# A nanobody against an ANTAR domain protein

The target was an ANTAR domain-containing protein from Micromonosporaceae, possibly a single domain of it. The site comprised a helical face, neighbouring loops and a proline-rich tail. Every structure here was modelled, so each effect on binding is a prediction rather than a measurement.

Target: MQTALRSRVLIEQAKGVLAERLKLDMAEAFTLLRGDARNHNRRLSDLAQAIVDGTEQIPPATVANPPR

Starting nanobody: QVQLQESGGGLVAAGGSLRLSCAASGNITFIYDMGWYRQAPGKERELVASIRSNGRTKYADSVKGRFTISRDNAKNTVYLAMASLKPEDTAVYYCAAEIITLRPGRGVPLTRTRYWGQGTQVTVSS

The two are predicted to dock like this:
Amino acid sequence: MQTALRSRVLIEQAKGVLAERLKLDMAEAFTLLRGDARNHNRRLSDLAQAIVDGTEQIPPATVANPPR
Amino acid sequence: QVQLQESGGGLVAAGGSLRLSCAASGNITFIYDMGWYRQAPGKERELVASIRSNGRTKYADSVKGRFTISRDNAKNTVYLAMASLKPEDTAVYYCAAEIITLRPGRGVPLTRTRYWGQGTQVTVSS
Repeated sequence: MQTALRSRVLIEQAKGVLAERLKLDMAEAFTLLRGDARNHNRRLSDLAQAIVDGTEQIPPATVANPPR
Repeated sequence: QVQLQESGGGLVAAGGSLRLSCAASGNITFIYDMGWYRQAPGKERELVASIRSNGRTKYADSVKGRFTISRDNAKNTVYLAMASLKPEDTAVYYCAAEIITLRPGRGVPLTRTRYWGQGTQVTVSS
């Protein structure tokens, strides 16, 4: 009961952190979170916890140069 | 580990149309945007059009009203429909995609990487 609510809160908090730091909307932030969790075989709530605890470094958005 | 494959370039008469496609494959977490850049001989590479994961588009002024970008997120593919082509549209067209990855584990930095295709030639004859 409360475990499911706590996981949802963590996921929403992580989406907020990603959206703010990366200048994403909330749907984009969720897509990123899910894609990263899937690619690294991590539970979504575990990844969300790591982001909320500030253990992930999130650099500002950058514009990459074209290849030469 | 990400590859972009362009197709659809070629030779076309002025006033004609072409449709470029670019499919991204490999280890993809989240494609923030996809788009097309072009480079004519002696000129710097310029943005032609881009489309963000949320559907928002940007166009160079020189192609507005003539080119349309669209995206199929399920296929990780971007398209550029080019109409009313002019000789000044002649260039190598490059597909680009910006991909965001969160690294696992504590303290691992986020990566934000732009990948480029090899380019496809578009030539518009007078």

Numbering is sequential along each chain, not by an antibody scheme, and all replacements were in the binder. Initially, CDR1 lay against the target's Leu24 and the helix from Glu28 to Asn39, CDR2 gathered around target Glu28, and CDR3 reached from target Leu18 and Leu32 to the tail.

## CDR2 and the CDR3 loop

The first design put leucine in place of Arg52, tyrosine in place of Ser53 and isoleucine in place of Pro104. Predicted affinity fell below that of the starting nanobody. Arg52 had formed a salt bridge with target Glu28, which Ser53 hydrogen-bonded, while Pro104 rested on target His40 and Arg42. No reliable pose emerged, but leucine could not have supplied the lost charge.

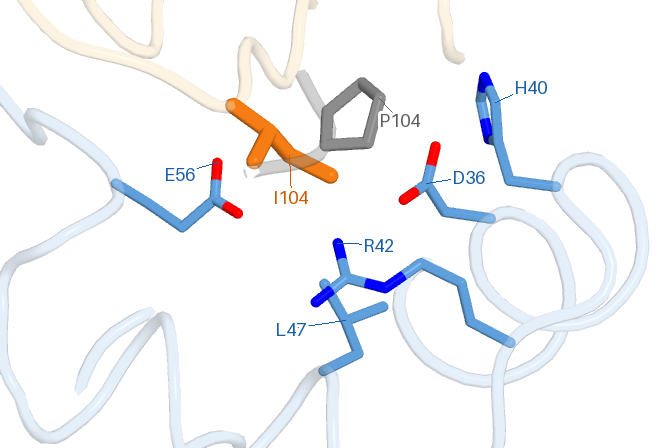
Isoleucine in place of Pro104 near target His40 and Arg42, with the old side chain gray, the new orange and target residues blue. The close-ups each come from a single predicted structure, whose polar contacts are dashed; a bond that most other predictions lack is treated as absent in the text.

Glycine in place of both Pro104 and Arg106, with tyrosine in place of Leu110, made the modelled binder stickier. The glycines only grazed the target, and Tyr110 kept leucine's contact with target Leu22 but not Pro59. Binder Arg112 gained a hydrogen bond to the target's Leu22 backbone, while binder Leu102 lost its backbone bond to target Asp36. A more flexible loop may have settled more comfortably. This became the running best.

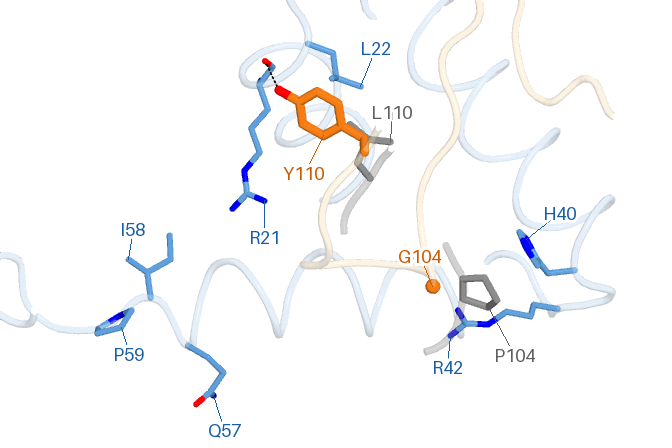
Tyrosine in place of Leu110 and glycine in place of Pro104, with target Leu22, Arg42 and Pro59.

With tyrosine in place of Arg52, serine in place of Gly105 and proline in place of Arg112, predicted binding was greatly diminished. The complex could not be placed with confidence. Both arginines had bonded to the target backbone, and Arg52 had also paired with target Glu28, so removing them plausibly cost polar anchors on separate loops.

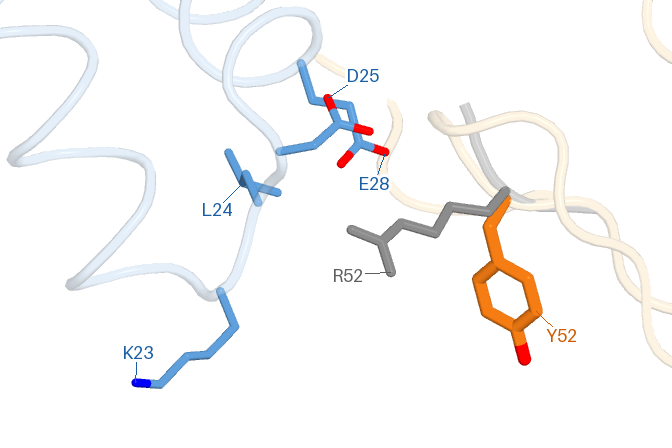
Tyrosine in place of Arg52, overlaid on the earlier pose near target Lys23 and Glu28.

Serine in place of both Ile28 and Asn54, with tyrosine in place of Ser53, seemed to hurt modelled binding badly. Tyr53 lay against target Thr31, giving up serine's hydrogen bond to target Glu28. Ser54 lost asparagine's bond to target Asp25, and Ser28 lost the backbone bond to target Asn39. Much of the polar network had come undone.

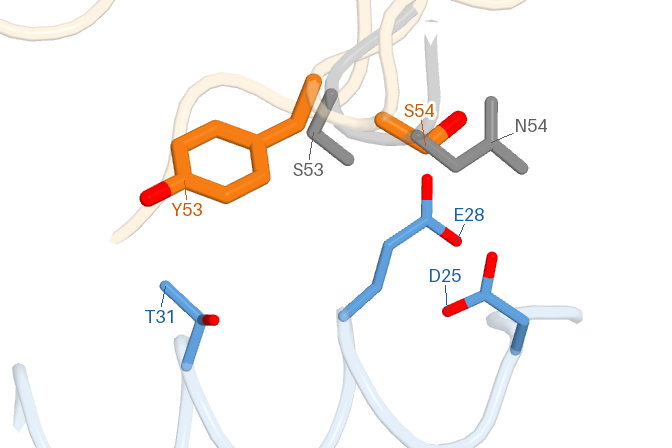
Serine in place of Asn54 and tyrosine in place of Ser53, with target Asp25, Glu28 and Thr31.

Against the running best, aspartate in place of Asn54, asparagine in place of Gly104 and tryptophan in place of Tyr110 were predicted to lose heavily. There was no dependable pose to inspect. Aspartate would have brought negative charge beside target Asp25 and Glu28, a likely source of repulsion.

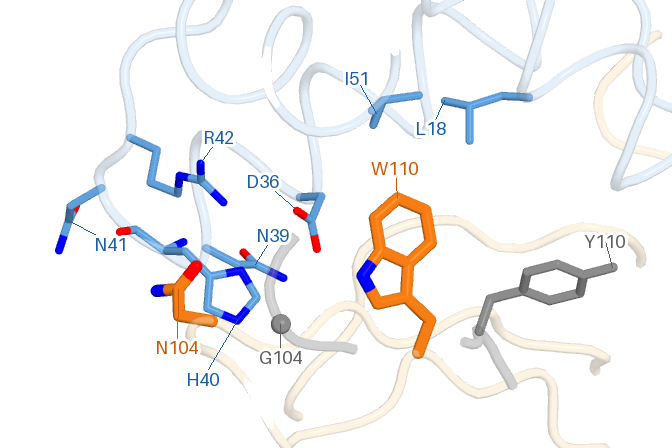
Tryptophan in place of Tyr110 and asparagine in place of Gly104, overlaid on the earlier pose with target Leu18, His40 and Arg42.

## The helical face and its edges

For methionine in place of Phe30, threonine in place of Tyr32 and valine in place of Gly107, the prediction was much weaker binding. Phe30 had covered target Leu24, Glu28, Thr31 and Leu32, with Tyr32 also on Leu24. The new pose was uncertain, but losing both rings probably thinned this nonpolar packing.

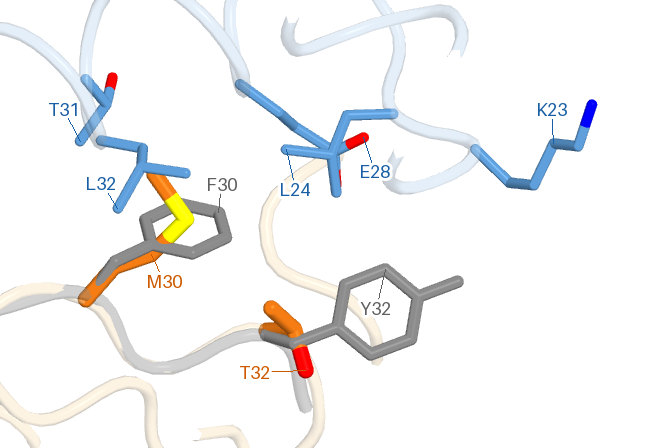
Methionine in place of Phe30 and threonine in place of Tyr32, overlaid on the earlier pose near target Leu24 and Leu32.

After leucine in place of Tyr32, arginine in place of Asn54 and proline in place of Arg112, computed affinity stood below that of the running best. Leu32 still touched target Leu24, and Arg54 made a salt bridge with target Asp25. However, Pro112 lost arginine's hold on the target backbone, and binder Thr29 lost its bond to target Asn39. The new charge pair apparently could not compensate.

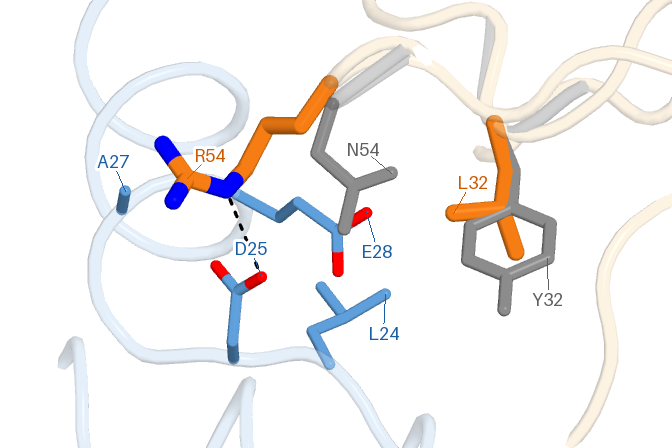
Arginine in place of Asn54 and leucine in place of Tyr32 near target Leu24 and Asp25, with the old binder overlaid on the new pose.

Histidine in place of Phe30, phenylalanine in place of Leu102 and asparagine in place of Gly107 left the modelled binder far less sticky. No convincing pose was found. Leu102 had nestled against target Leu18, Leu32 and Asp36, where a rigid ring may have fitted poorly, and histidine was a more polar neighbour than Phe30 for the target's leucines.

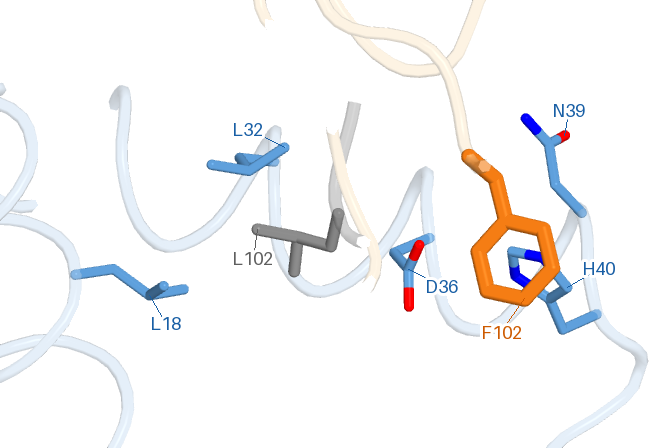
Phenylalanine in place of Leu102, overlaid on the earlier pose with target Leu18, Leu32 and Asp36.

## CDR3 and the target's tail

With lysine in place of Arg103 and glycine in place of both Val108 and Tyr110, predicted binding was enhanced. Arg103 and Val108 had lacked steady contacts, and the new residues at most brushed the target; Gly110 gave up tyrosine's packing on target Leu22. But the pose shifted, and binder Arg112 gained a hydrogen bond to the target's Ala61 backbone and packing on Ala61 and Thr62. Shedding bulk may have let it reach the tail. This became the running best.

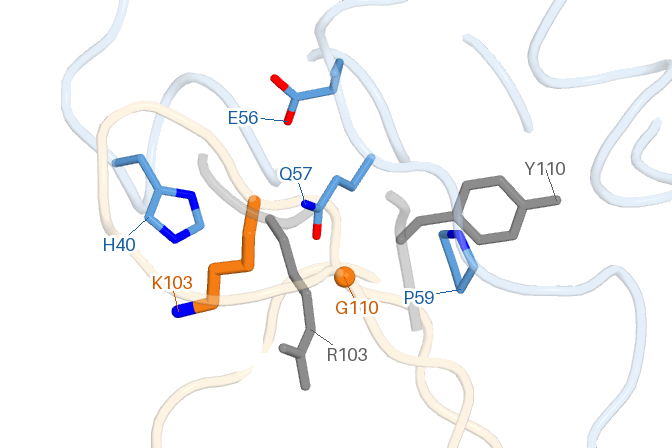
Glycine in place of Tyr110 and lysine in place of Arg103 near target Glu56, Gln57 and Pro59, with the old binder overlaid on the new pose.

Valine in place of Thr29, serine in place of Asp33 and proline in place of Arg112 appeared very damaging to computed binding. Valine packed much as threonine had, but lacked the hydroxyl to bond with target Asn39. In a shifted pose, Pro112 retained only target Val63, losing arginine's backbone bonds, and binder Ile28 also let go of target Asn39.

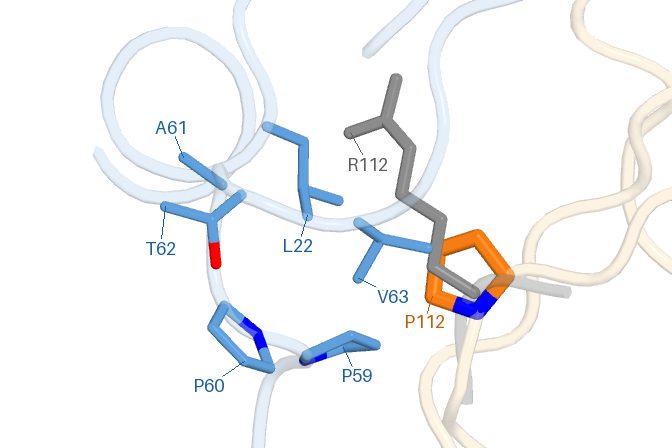
Proline in place of Arg112, with target Leu22, Ala61, Thr62 and Val63.

Asparagine in place of Thr29, glutamine in place of Phe30 and asparagine in place of Arg112 were predicted to trail the running best by a wide margin. The model offered no trustworthy pose. Glutamine presumably matched target Leu32 less well than a phenyl ring, and asparagine was probably too short to bridge target Leu22 and Ala61.

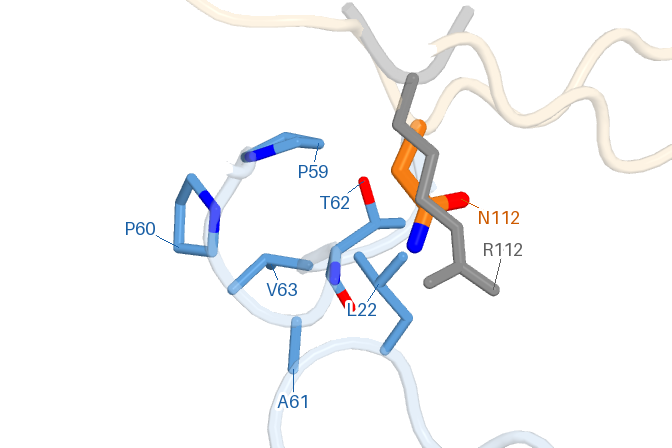
Asparagine in place of Arg112, with target Leu22, Ala61 and Val63.

Histidine in place of Gly104, serine in place of Pro109 and threonine in place of Gly110 came out with weaker predicted binding. Where the glycines had hardly touched, His104 hydrogen-bonded to target Asp36, Arg42 and Glu56, and Thr110 packed on target Leu22, Ile58 and Pro59. Yet binder Arg112 lost its bond to target Ala61 and its packing on Thr62 and Val63, which may have outweighed those gains.

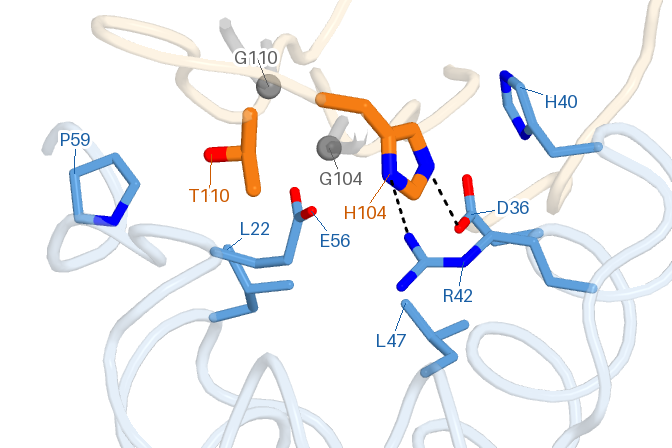
Histidine in place of Gly104 and threonine in place of Gly110, with target Leu22, Asp36, Arg42 and Glu56.

## Around the target's Leu32

Predicted affinity after valine in place of Asn27, leucine in place of Phe30 and asparagine in place of Tyr32 stood far below that of the running best. Leu30 reached all of phenylalanine's partners, but Asn32 only skimmed target Leu24, and binder Ile28 lost its backbone bond to target Asn39. Touching the same residues was perhaps no substitute for broad aromatic surfaces.

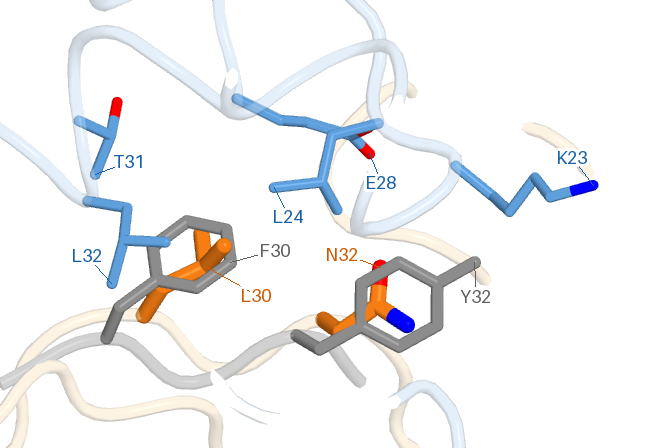
Leucine in place of Phe30 and asparagine in place of Tyr32, with target Leu24, Thr31 and Leu32.

Valine in place of both Ile100 and Leu102, with aspartate in place of Thr113, rendered the modelled binder less sticky. Both valines stayed on target Leu32. Val102 kept leucine's other contacts, including a backbone bond to target Asp36 that had returned in the running best, and added target Ile51. Asp113, like threonine, scarcely met the tail. The contacts did not explain the decline.

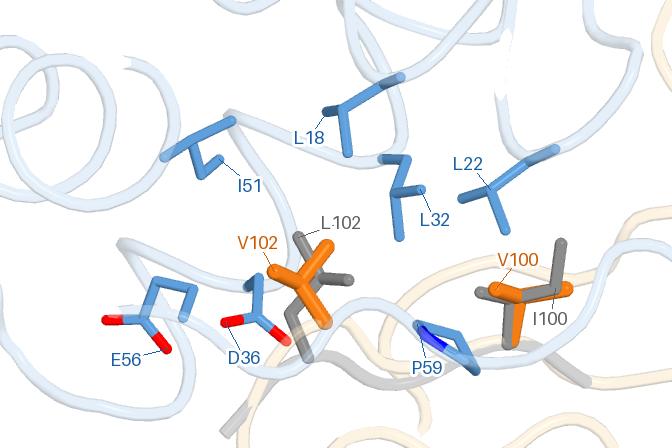
Valine in place of Leu102 and Ile100, with target Leu18, Leu32 and Ile51.

With tyrosine in place of Phe30, arginine in place of Leu102 and serine in place of Lys103, expected binding dropped sharply. The pose was unresolved. Arginine would have brought charge against target Leu18 and Leu32, probably a poor exchange for leucine, and the effect of tyrosine's added hydroxyl could not be separated from that.

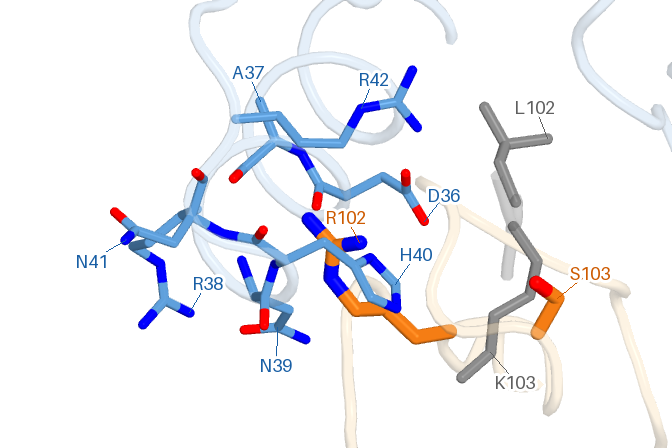
Arginine in place of Leu102 and serine in place of Lys103, overlaid on the earlier pose near target Asp36 and His40.

## The acidic patch and the CDR3 contacts

Glycine in place of Asn54, arginine in place of Lys103 and serine in place of Gly107 seemed to hurt predicted binding. Arg103 gained a backbone hydrogen bond to target Glu56, and position 107 still made no steady contact. Gly54 gave up asparagine's bond to target Asp25 and most of its contact with Glu28, the likeliest cost.

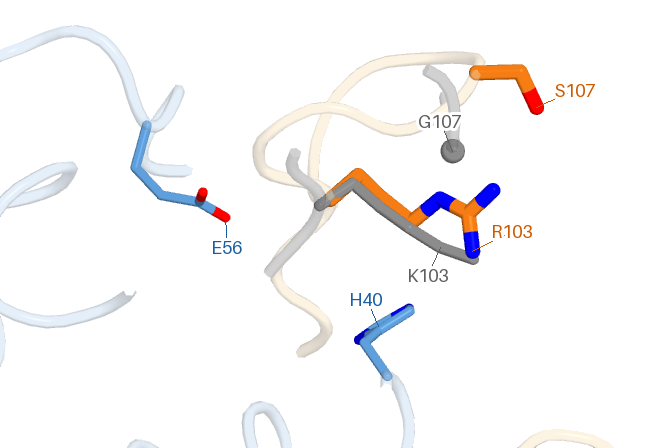
Arginine in place of Lys103 and serine in place of Gly107, with target His40 and Glu56.

Against the running best, histidine in place of Asn54, phenylalanine in place of Leu102 and histidine in place of Arg114 lost heavily on computed binding. His54 no longer bonded to target Asp25. Phe102 reached target Pro59 but lost Leu18 and the backbone bond to Asp36, suggesting a poorer fit. New packing by His114 on target Val63 and Pro67 did not appear to make up for it.

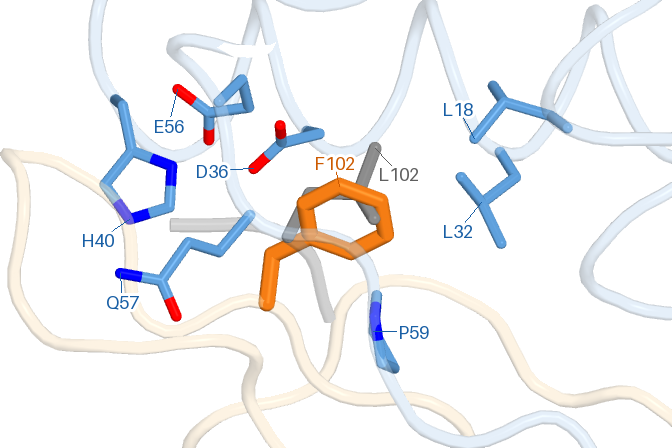
Phenylalanine in place of Leu102, with target Leu18, Leu32, Asp36 and Pro59.

For leucine in place of Tyr32, arginine in place of Lys103 and isoleucine in place of Arg112, the forecast was much poorer binding. The pose moved. Leu32 kept its contact with target Leu24, but neither Arg103 nor Ile112 held the target steadily. Isoleucine's side chain could not donate Arg112's hydrogen bonds, which probably freed the tail.

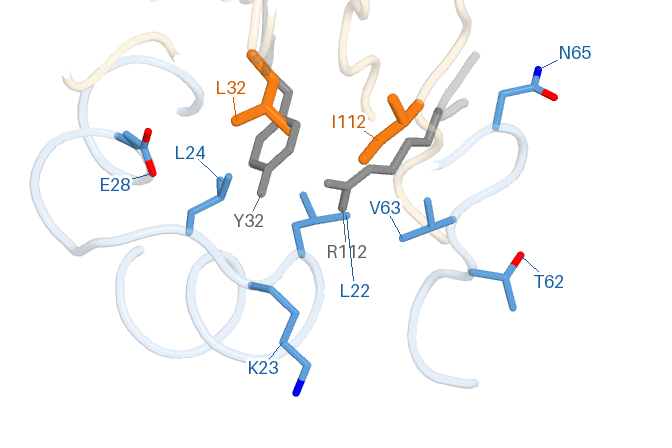
Isoleucine in place of Arg112 and leucine in place of Tyr32, with target Leu22, Leu24 and Val63.

## What the target wants from a binder

The best design overall carried lysine in place of Arg103 and glycine in place of Pro104, Arg106, Val108 and Leu110. Its predicted binding was far better than the start's, with moderate confidence in the interface.

Final nanobody: QVQLQESGGGLVAAGGSLRLSCAASGNITFIYDMGWYRQAPGKERELVASIRSNGRTKYADSVKGRFTISRDNAKNTVYLAMASLKPEDTAVYYCAAEIITLKGGGGGPGTRTRYWGQGTQVTVSS

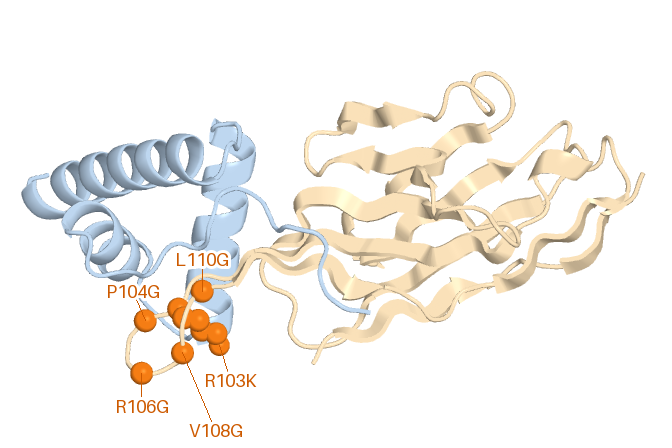
The final complex, with the target pale blue, the binder pale orange and side chains that differ from the start as orange spheres.

Replacements always came in groups, so individual preferences remain inferences. The predictions favored nonpolar cover for the target's leucines: binder Phe30 and Ile100 on Leu32, Tyr32 on Leu24, and Leu102 against Leu18 and Leu32. They favored hydrogen-bond donors at the acidic patch, with binder Arg52 and Ser53 on target Glu28 and Asn54 on target Asp25. Binder Thr29 and the Ile28 backbone held target Asn39, while the long side chain of binder Arg112 tied the target's Leu22 backbone to its tail.

Between Leu102 and Arg112, the predictions leaned toward a glycine-rich loop that touched the target lightly. They argued against negative charge at binder position 54, bulk at 53, rings or charge at 102, and any tested substitute for Phe30 or Arg112. Extra contacts generally did not pay when these anchors loosened.